# Nanobody mutations against a Bacillaceae DUF2624 domain-containing protein

Target sequence, possibly a single domain of the protein: MKLFETIINMKLNRITTGELLSFSAQQGVTLSNSEAEQIVRLLKGKSINIFDESQRKELLVQIEQIVGSNRAKQIEQLFYSLTGN

Starting nanobody (VHH): EVQVVESGGGLVQPGGSLRLSCAASGFTSGDVIVRIGWYRQAPGNQHERVAIISYFGKTDYPDSVKGRFTISRDNAKNTGYLQMNSLKSEDTAVYYCATRAVRETALLETYWGQGTQVTVSS

Structure prediction before any mutation:
């Protein structure tokens, strides 16, 4: 796994609710505290490899169930921002 | 403390060239700059994006500079560069570097330099 990908995955594995709220607000995606906590539970300590397409798609399905289709789509676009694509 | 410092601006004649540098410091080994961008602002105008480059080297330019400007980066030095060729009077502006990073302390943050003046004039 490349150093870039390792750093991103490690950050997601240690993410906090406060960091997610701050990031989403910066990107124009409004999350409630409860929604952010639920998303963090999907990420923190789970060792997700966001660069693996299957793991990423499964995660996005779970996020969609929390925040709905529109905000899930916006969150998918933020993944591309993190990865520089 | 993260600092972003631009350099390489100055006075140049039309048709000339300049190379701008963007040096970022204060990042730790657990941080990564995911994108470097150059923006410019002339008096009375809004900021205009000039070039962006991803960590992996994917670039994007507006039509106003495409073919004349080239962005590059050195990931080991956390430094970005803007090569500006065939400069025109309308390129006169303050040029700003922005670095967008994933950090141990934050998921994603953007850091701006203070700007460097580019003046194209006879």
């Amino acid at each position: 796994m490349k150093l870039f990908e390792t750093i991103i995955n490690m950050k997601l594995n240690r993410i906090t609710t406060g960091e997610l709220l701050s990031f989403s607000a910066q990107q124009g995606v409004t999350l409630s505290n409860s929604e952010a906590e639920q998303i963090v539970r999907l990420l923190k300590g789970k060792s997700i490899n966001i660069f693996d397409e299957s793991q990423r798609k499964e995660l996005l399905v779970q996020i969609e169930q929390i925040v709905g289709s529109n905000r899930a789509k916006q969150i998918e676009q933020l993944f591309y921002s993190l990865t520089g694509n | 403390e993260v600092q972003v410092v631009e350099s390489g601006g100055g006075l140049v004649q039309p048709g000339g060239s300049l190379r701008l540098s963007c040096a970022a410091s204060g990042f730790t080994s657990g941080d990564v700059i995911v994108r470097i961008g150059w923006y410019r602002q002339a008096p009375g105008n809004q900021h205009e994006r000039v070039a962006i480059i991803s960590y992996f080297g994917k670039t994007d330019y507006p039509d106003s500079v495409k073919g004349r400007f080239t962005i590059s980066r050195d990931n080991a030095k956390n430094t970005g560069y803007l090569q500006m060729n065939s400069l025109k009077s309308e390129d006169t502006a303050v040029y700003y570097c922005a670095t967008r990073a994933v950090r141990e302390t934050a998921l994603l943050e953007t850091y701006w330099g203070q700007g460097t003046q580019v003046t194209v004039s006879s």

The site on the DUF2624 protein was largely helical. In the starting complex, the nanobody's CDR1 and CDR2 gathered around target Phe4, with CDR1 also reaching Ile7 and Leu82. CDR3 lay across target Ile8, Lys11, Ile15, Phe23 and Leu82 and made hydrogen bonds to Lys11 and Gln27.

All structures and binding effects here were computed, not measured. Each design was compared with its parent, the best design up to that point. Residues are numbered sequentially along each chain, not by an antibody scheme.

## CDR3 around target Lys11 and Ile15

The first mutation, Val102→Leu, enlarged a binder side chain that rested against target Ile8 and Lys11. Computed binding went down. The complex could not be modelled with confidence, so the new contacts were unknown, but the longer leucine may have fitted this spot less well than the compact valine.

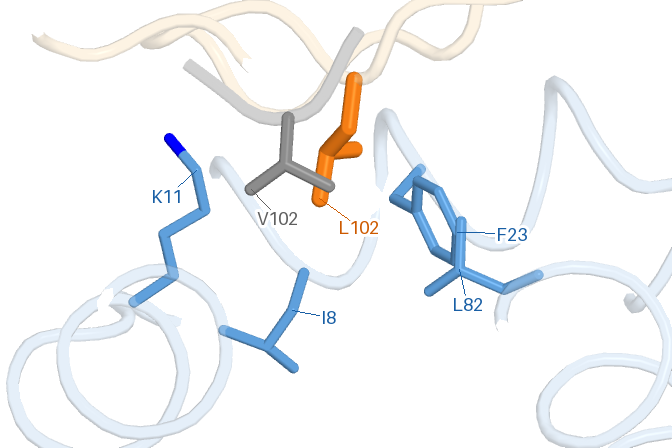
Val102→Leu, with the old side chain in gray, the new one in orange, and target Ile8, Lys11, Phe23 and Leu82 in blue. The close-ups each come from a single predicted structure, whose polar contacts are dashed; the description keeps to bonds found in a majority of the models.

Glu104→Asp shortened a binder residue whose backbone was hydrogen-bonded to target Lys11. The mutation was predicted to destabilize the complex, and no reliable pose emerged. Since the charge was unchanged, side-chain reach or aspartate's different backbone preferences may have mattered.

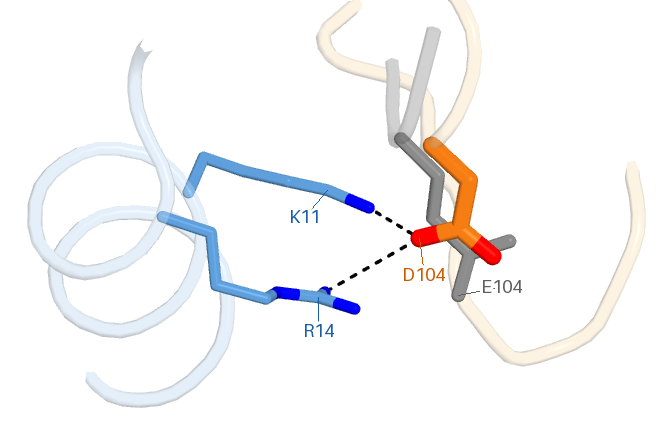
Glu104→Asp beside target Lys11 and Arg14.

Binder Leu107 lay against target Ile15 and Phe23, and Leu107→Gln put an amide in its place. This was predicted to be harmful. The nanobody's placement became uncertain; a polar group was probably a poor partner for that hydrophobic patch.

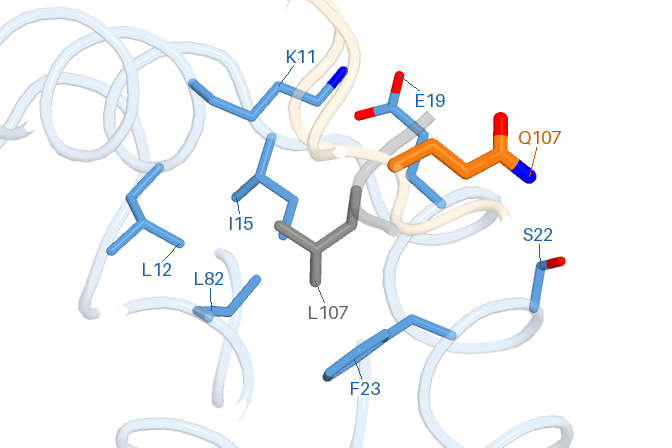
Leu107→Gln laid onto the parent's pose, with target residues including Ile15, Glu19 and Phe23.

## CDR2 beside target Phe4

Phe56→Tyr added a hydroxyl to a binder ring that contacted target Phe4. Computed binding rose sharply, and this design became the parent. Tyr56 kept the Phe4 contact, reached target Lys2, Thr83 and Gly84, and hydrogen-bonded to Glu5, while its backbone paired with that of Gly84. Binder Val34 lost contact with target Leu82. Tyrosine probably suited the position because its ring could cover a hydrophobic surface while its hydroxyl met a neighbouring carboxylate.

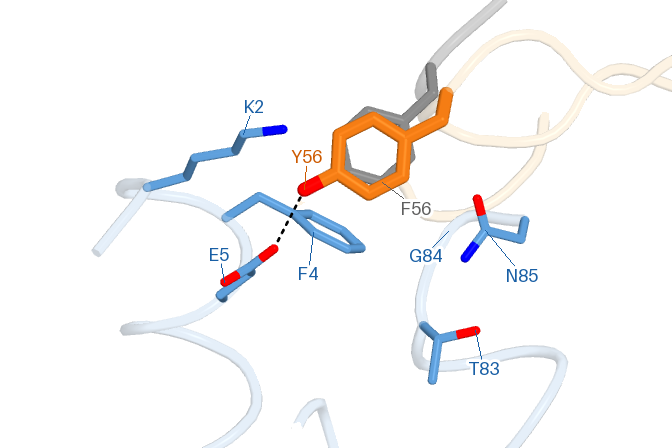
Phe56→Tyr among target Lys2, Phe4, Glu5, Thr83, Gly84 and Asn85.

## CDR3 and CDR2 at target Phe23, Gly84 and Lys11

In the new parent, binder Leu108 touched target Phe23, and Leu108→Phe made it aromatic. The mutation was predicted to destabilize the complex severely. No trustworthy pose was available to explain why, but offering a ring to an aromatic neighbour was evidently not sufficient.

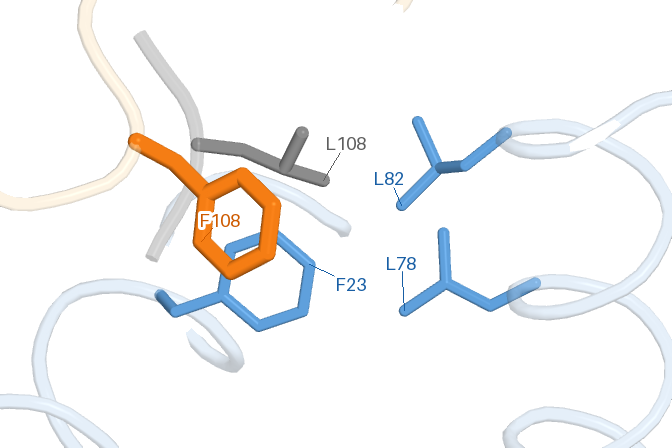
Leu108→Phe with target Phe23, Leu78 and Leu82.

Ser54→Ile replaced a CDR2 side chain that hydrogen-bonded to the backbone of target Gly84. Computed binding fell steeply. Ile54 only grazed Gly84, and binder Tyr56 lost its packing and backbone bond there, although it gained packing against target Glu5. The bulkier, nonpolar residue probably held the target's C-terminal segment away from the loop.

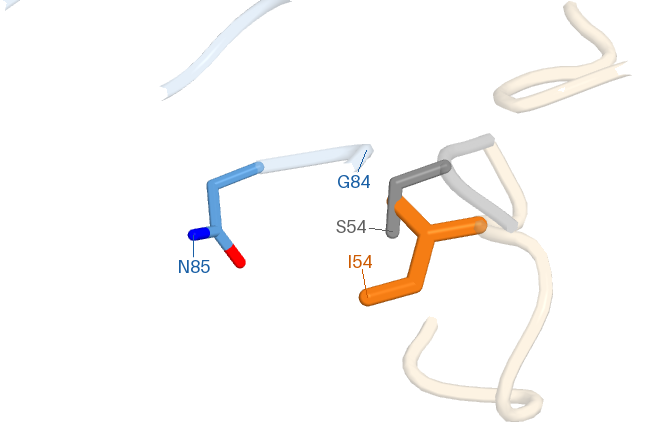
Ser54→Ile next to target Gly84 and Asn85.

Binder Arg103 used its backbone to hydrogen-bond to target Lys11. Arg103→Phe was predicted to be very harmful and left the binding mode unresolved. A backbone contact alone did not explain this sensitivity; the arginine may have helped maintain the shape of CDR3.

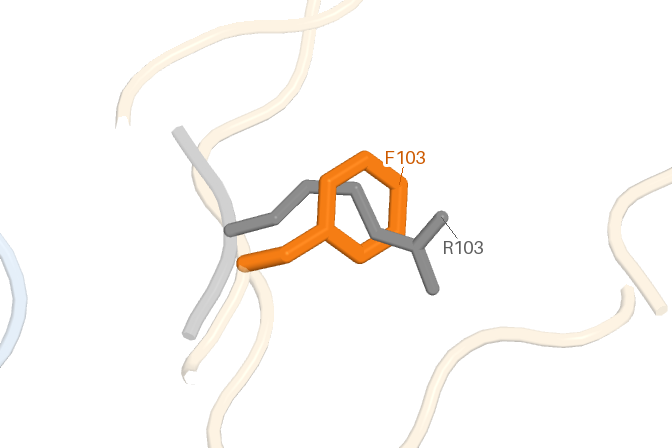
Arg103→Phe, with no target residue near enough to be drawn.

Leu108→Tyr placed a phenol at the binder position that touched target Phe23. It was predicted to stabilize the complex and was carried forward alongside Tyr56. Tyr108 lay against target Phe23 and Leu82, and its backbone hydrogen-bonded to Gln26, while binder Leu107 lost contact with target Ile15. Phenylalanine had done much worse in the same parent, which pointed to the hydroxyl, perhaps as a better match for a partly exposed edge. The new hydrogen bond came from the backbone, however, so the contacts did not reveal the hydroxyl's role.

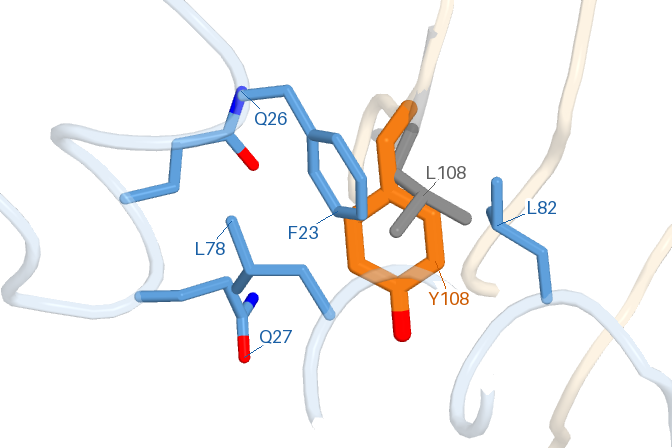
Leu108→Tyr among target Phe23, Gln26, Gln27, Leu78 and Leu82.

## CDR1 against target Phe4 and Ile7

Val32→Ala trimmed a binder residue that sat against target Phe4 and Ile7. Computed binding went up, and the design, now carrying Ala32, Tyr56 and Tyr108, became the parent. Alanine retained the same partners, and in CDR3, Leu107 gained a contact with target Glu19. A methyl group seemed sufficient here and may have let the nanobody settle more comfortably against the helix.

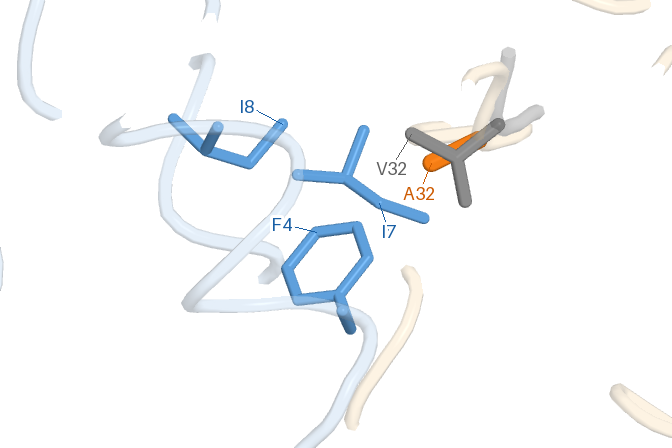
Val32→Ala facing target Phe4, Ile7 and Ile8.

## The target's C-terminal segment and the Phe23 patch

Gly57→Asp added a charged side chain at a CDR2 position that had no consistent contact with the target. It was predicted to destabilize the complex strongly. Asp57 found no regular partner either, but binder Tyr55 lost a backbone hydrogen bond that it had made with target Gly84 in the parent, while binder Leu107 picked up target Leu82. Glycine can adopt backbone angles that are costly for other residues, and it probably allowed CDR2 to turn toward Gly84.

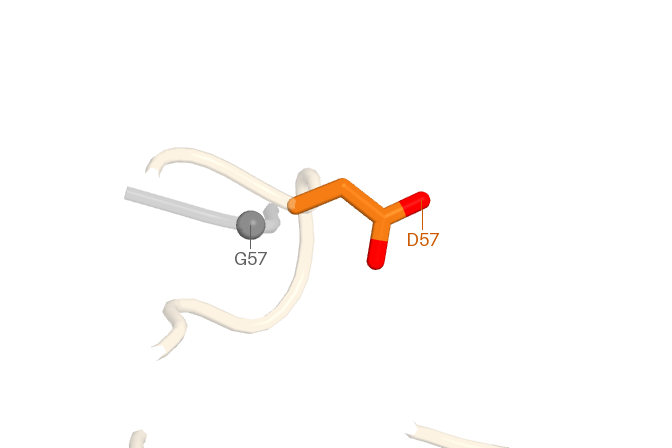
Gly57→Asp, with no target residue close enough to appear.

Tyr108→Leu restored the original binder residue where tyrosine contacted target Phe23 and Leu82 and made a backbone bond to Gln26. Computed binding dropped. Leucine still touched Phe23 and Leu82, but the Gln26 bond disappeared, as did the contacts of binder Val34 with target Leu82 and binder Leu107 with target Glu19. This suggested that tyrosine influenced how the wider interface was seated.

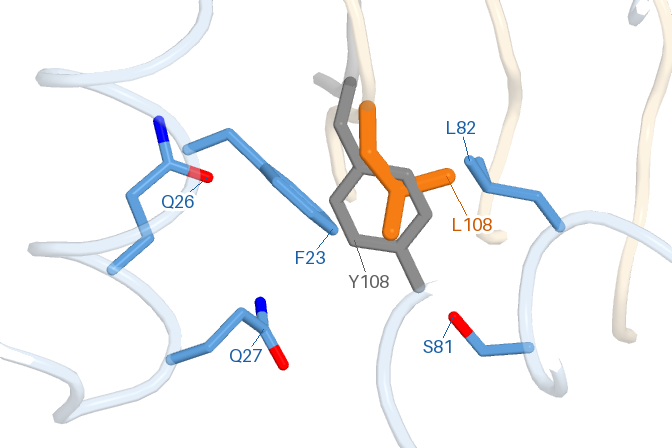
Tyr108→Leu with target Phe23, Gln26, Gln27, Ser81 and Leu82.

Tyr56→Lys removed the binder ring that lay against target Lys2, Phe4 and Gly84 and hydrogen-bonded to Glu5. The mutation was predicted to be highly harmful. Lysine kept the backbone bond to Gly84, touched target Met1, Gly84 and Asn85, and hydrogen-bonded to Asn85 and the Thr83 backbone, but it did not engage Phe4 or Glu5. Nearby, binder Tyr55 gained target Met1 and lost its bond to Gly84, while binder Ser54 and Lys58 lost their packing with Gly84 and Asn85, respectively. The new polar contacts apparently could not replace those of the phenol.

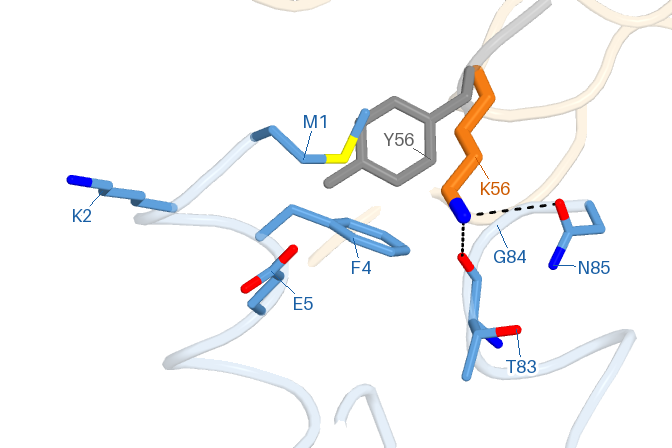
Tyr56→Lys among target residues including Met1, Phe4, Glu5, Thr83, Gly84 and Asn85.

Binder Lys58 rested against Asn85, the last residue of the target sequence. With Lys58→Leu, computed binding decreased. Leucine touched the same residue, so the contacts gave no clear reason, although a positive charge may have been useful near the chain's terminal carboxylate.

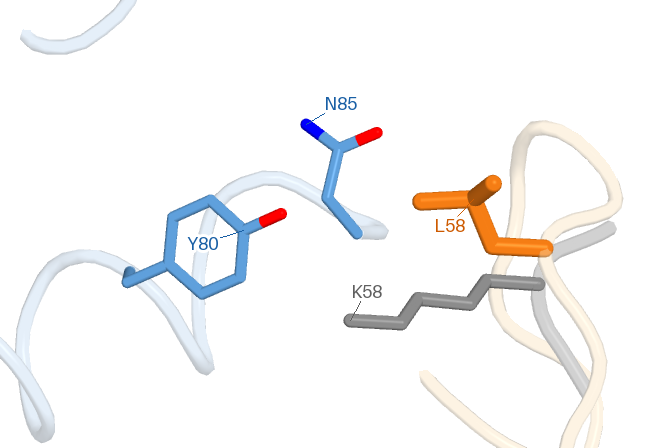
Lys58→Leu near target Tyr80 and Asn85.

Lys58→Tyr presented an aromatic side chain to the same target Asn85. This was predicted to destabilize the complex. The Asn85 contact persisted, but binder Tyr55 lost its packing and backbone bond with target Gly84. Taken with the leucine result, this suggested that a flexible, charged residue suited the polar edge of the site.

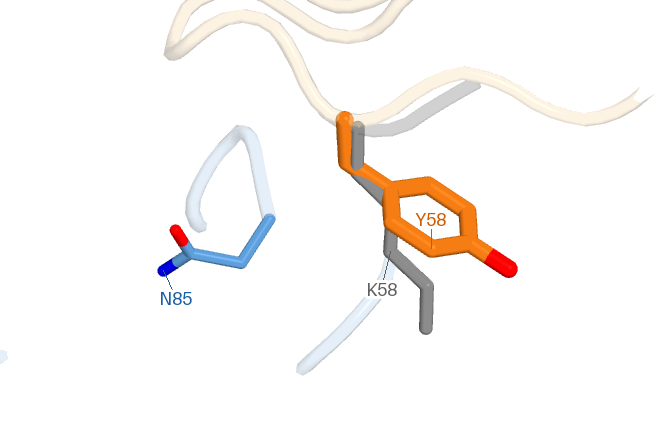
Lys58→Tyr beside target Asn85.

## CDR1 and CDR2 along the target's N-terminal helix

Ala32→Tyr put a large ring where the binder's methyl group met target Phe4 and Ile7. Computed binding went down sharply, and the nanobody could not be placed reliably. Crowding was a likely cause, consistent with alanine having outperformed valine.

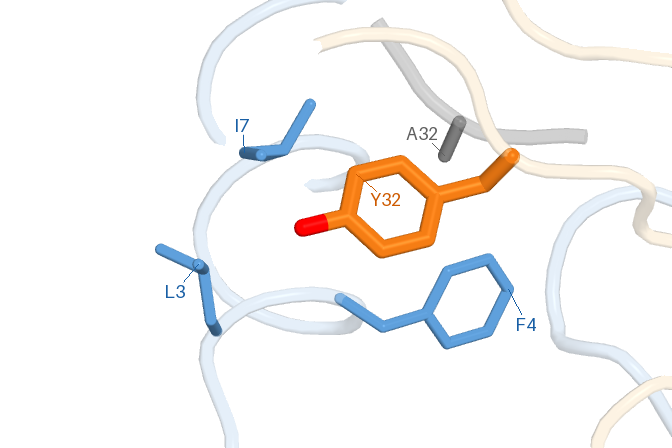
Ala32→Tyr with target Leu3, Phe4 and Ile7.

Tyr56→Leu substituted an aliphatic side chain for the binder residue that bridged target Lys2, Phe4, Glu5 and Gly84. The predicted destabilization was large. Leucine merely brushed target Thr83, Gly84 and Asn85. Binder Tyr55 and Lys58 lost their packing with Gly84 and Asn85, respectively, and binder Leu107 exchanged target Glu19 for Leu82. Hydrophobicity alone seemed inadequate without tyrosine's reach and hydroxyl.

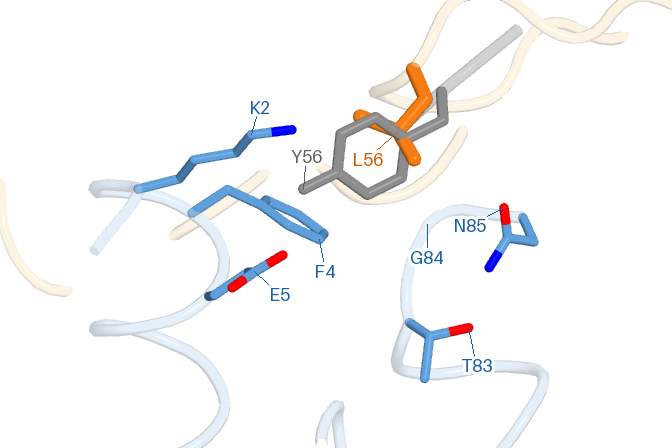
Tyr56→Leu among target Lys2, Phe4, Glu5, Thr83, Gly84 and Asn85.

Binder Asp31 made only glancing contact with target Ile7, and Asp31→Phe gave it a hydrophobic ring. The mutation was predicted to do substantial harm, and the modelled arrangement was uncertain. The faint original contact did not account for this; aspartate may have supported the conformation of CDR1.

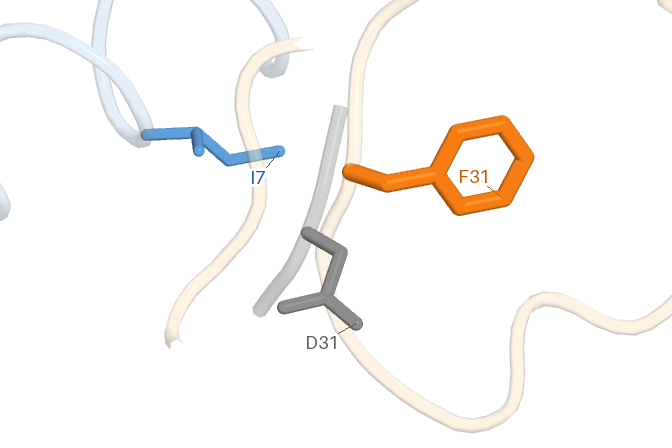
Asp31→Phe near target Ile7.

Ser29→Arg introduced a long, charged side chain at another binder position that just skimmed target Ile7. It was predicted to be harmless, with computed binding about unchanged, and the parent was retained. Arginine made the same marginal contact, probably because the position lay at the rim with room to spare.

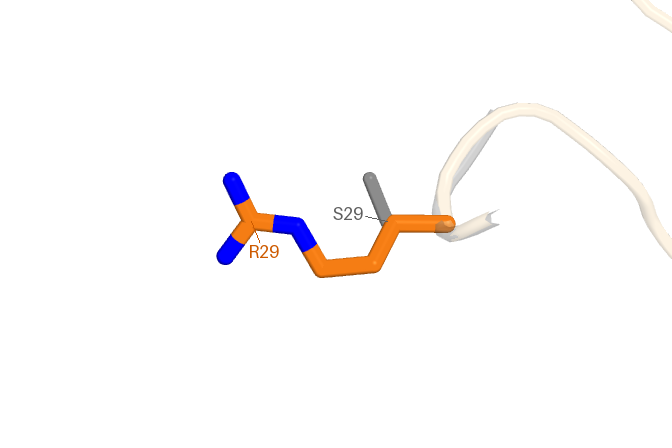
Ser29→Arg, with no target residue within drawing range.

## The whole interface

The best design overall was Val32→Ala/Phe56→Tyr/Leu108→Tyr. Its interface was modelled with confidence, and its computed binding was far above that of the starting nanobody.

Final sequence: EVQVVESGGGLVQPGGSLRLSCAASGFTSGDAIVRIGWYRQAPGNQHERVAIISYYGKTDYPDSVKGRFTISRDNAKNTGYLQMNSLKSEDTAVYYCATRAVRETALYETYWGQGTQVTVSS

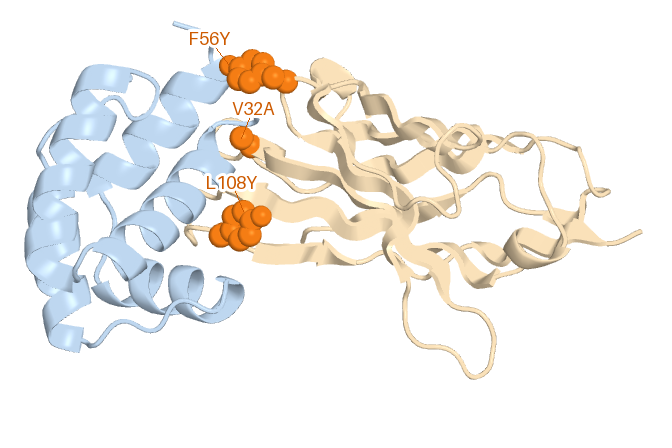
The final complex, with the target in pale blue, the binder in pale orange, and the side chains from Val32→Ala/Phe56→Tyr/Leu108→Tyr as orange spheres.

The predictions favored a binder that surrounded target Phe4, using Ala32, Val34, Tyr55 and Tyr56, and paired its CDR2 backbone with target Gly84. Position 56 did best with tyrosine, which combined aromatic packing with a hydrogen bond to target Glu5. Around it, the preferred residues were a small polar serine at 54, glycine at 57 and lysine at 58. Position 32 favored the smallest side chain tried, alanine.

In CDR3, the predictions favored compact Val102 against target Ile8 and Lys11, with Arg103 and Glu104 supplying backbone bonds to Lys11. The patch around target Phe23 was best served by hydrophobic Leu107 and by tyrosine at 108, where phenylalanine was no substitute.

The changes to avoid, on these predictions, were added bulk at binder positions 32, 54 and 102, a polar replacement at 107, and loss of either introduced tyrosine. Residues with little or no side-chain contact were not necessarily free to vary: Ser29 tolerated arginine, but the mutations tried at Asp31, Gly57, Arg103 and Glu104 all lowered computed binding, possibly by disturbing the shape of the loops.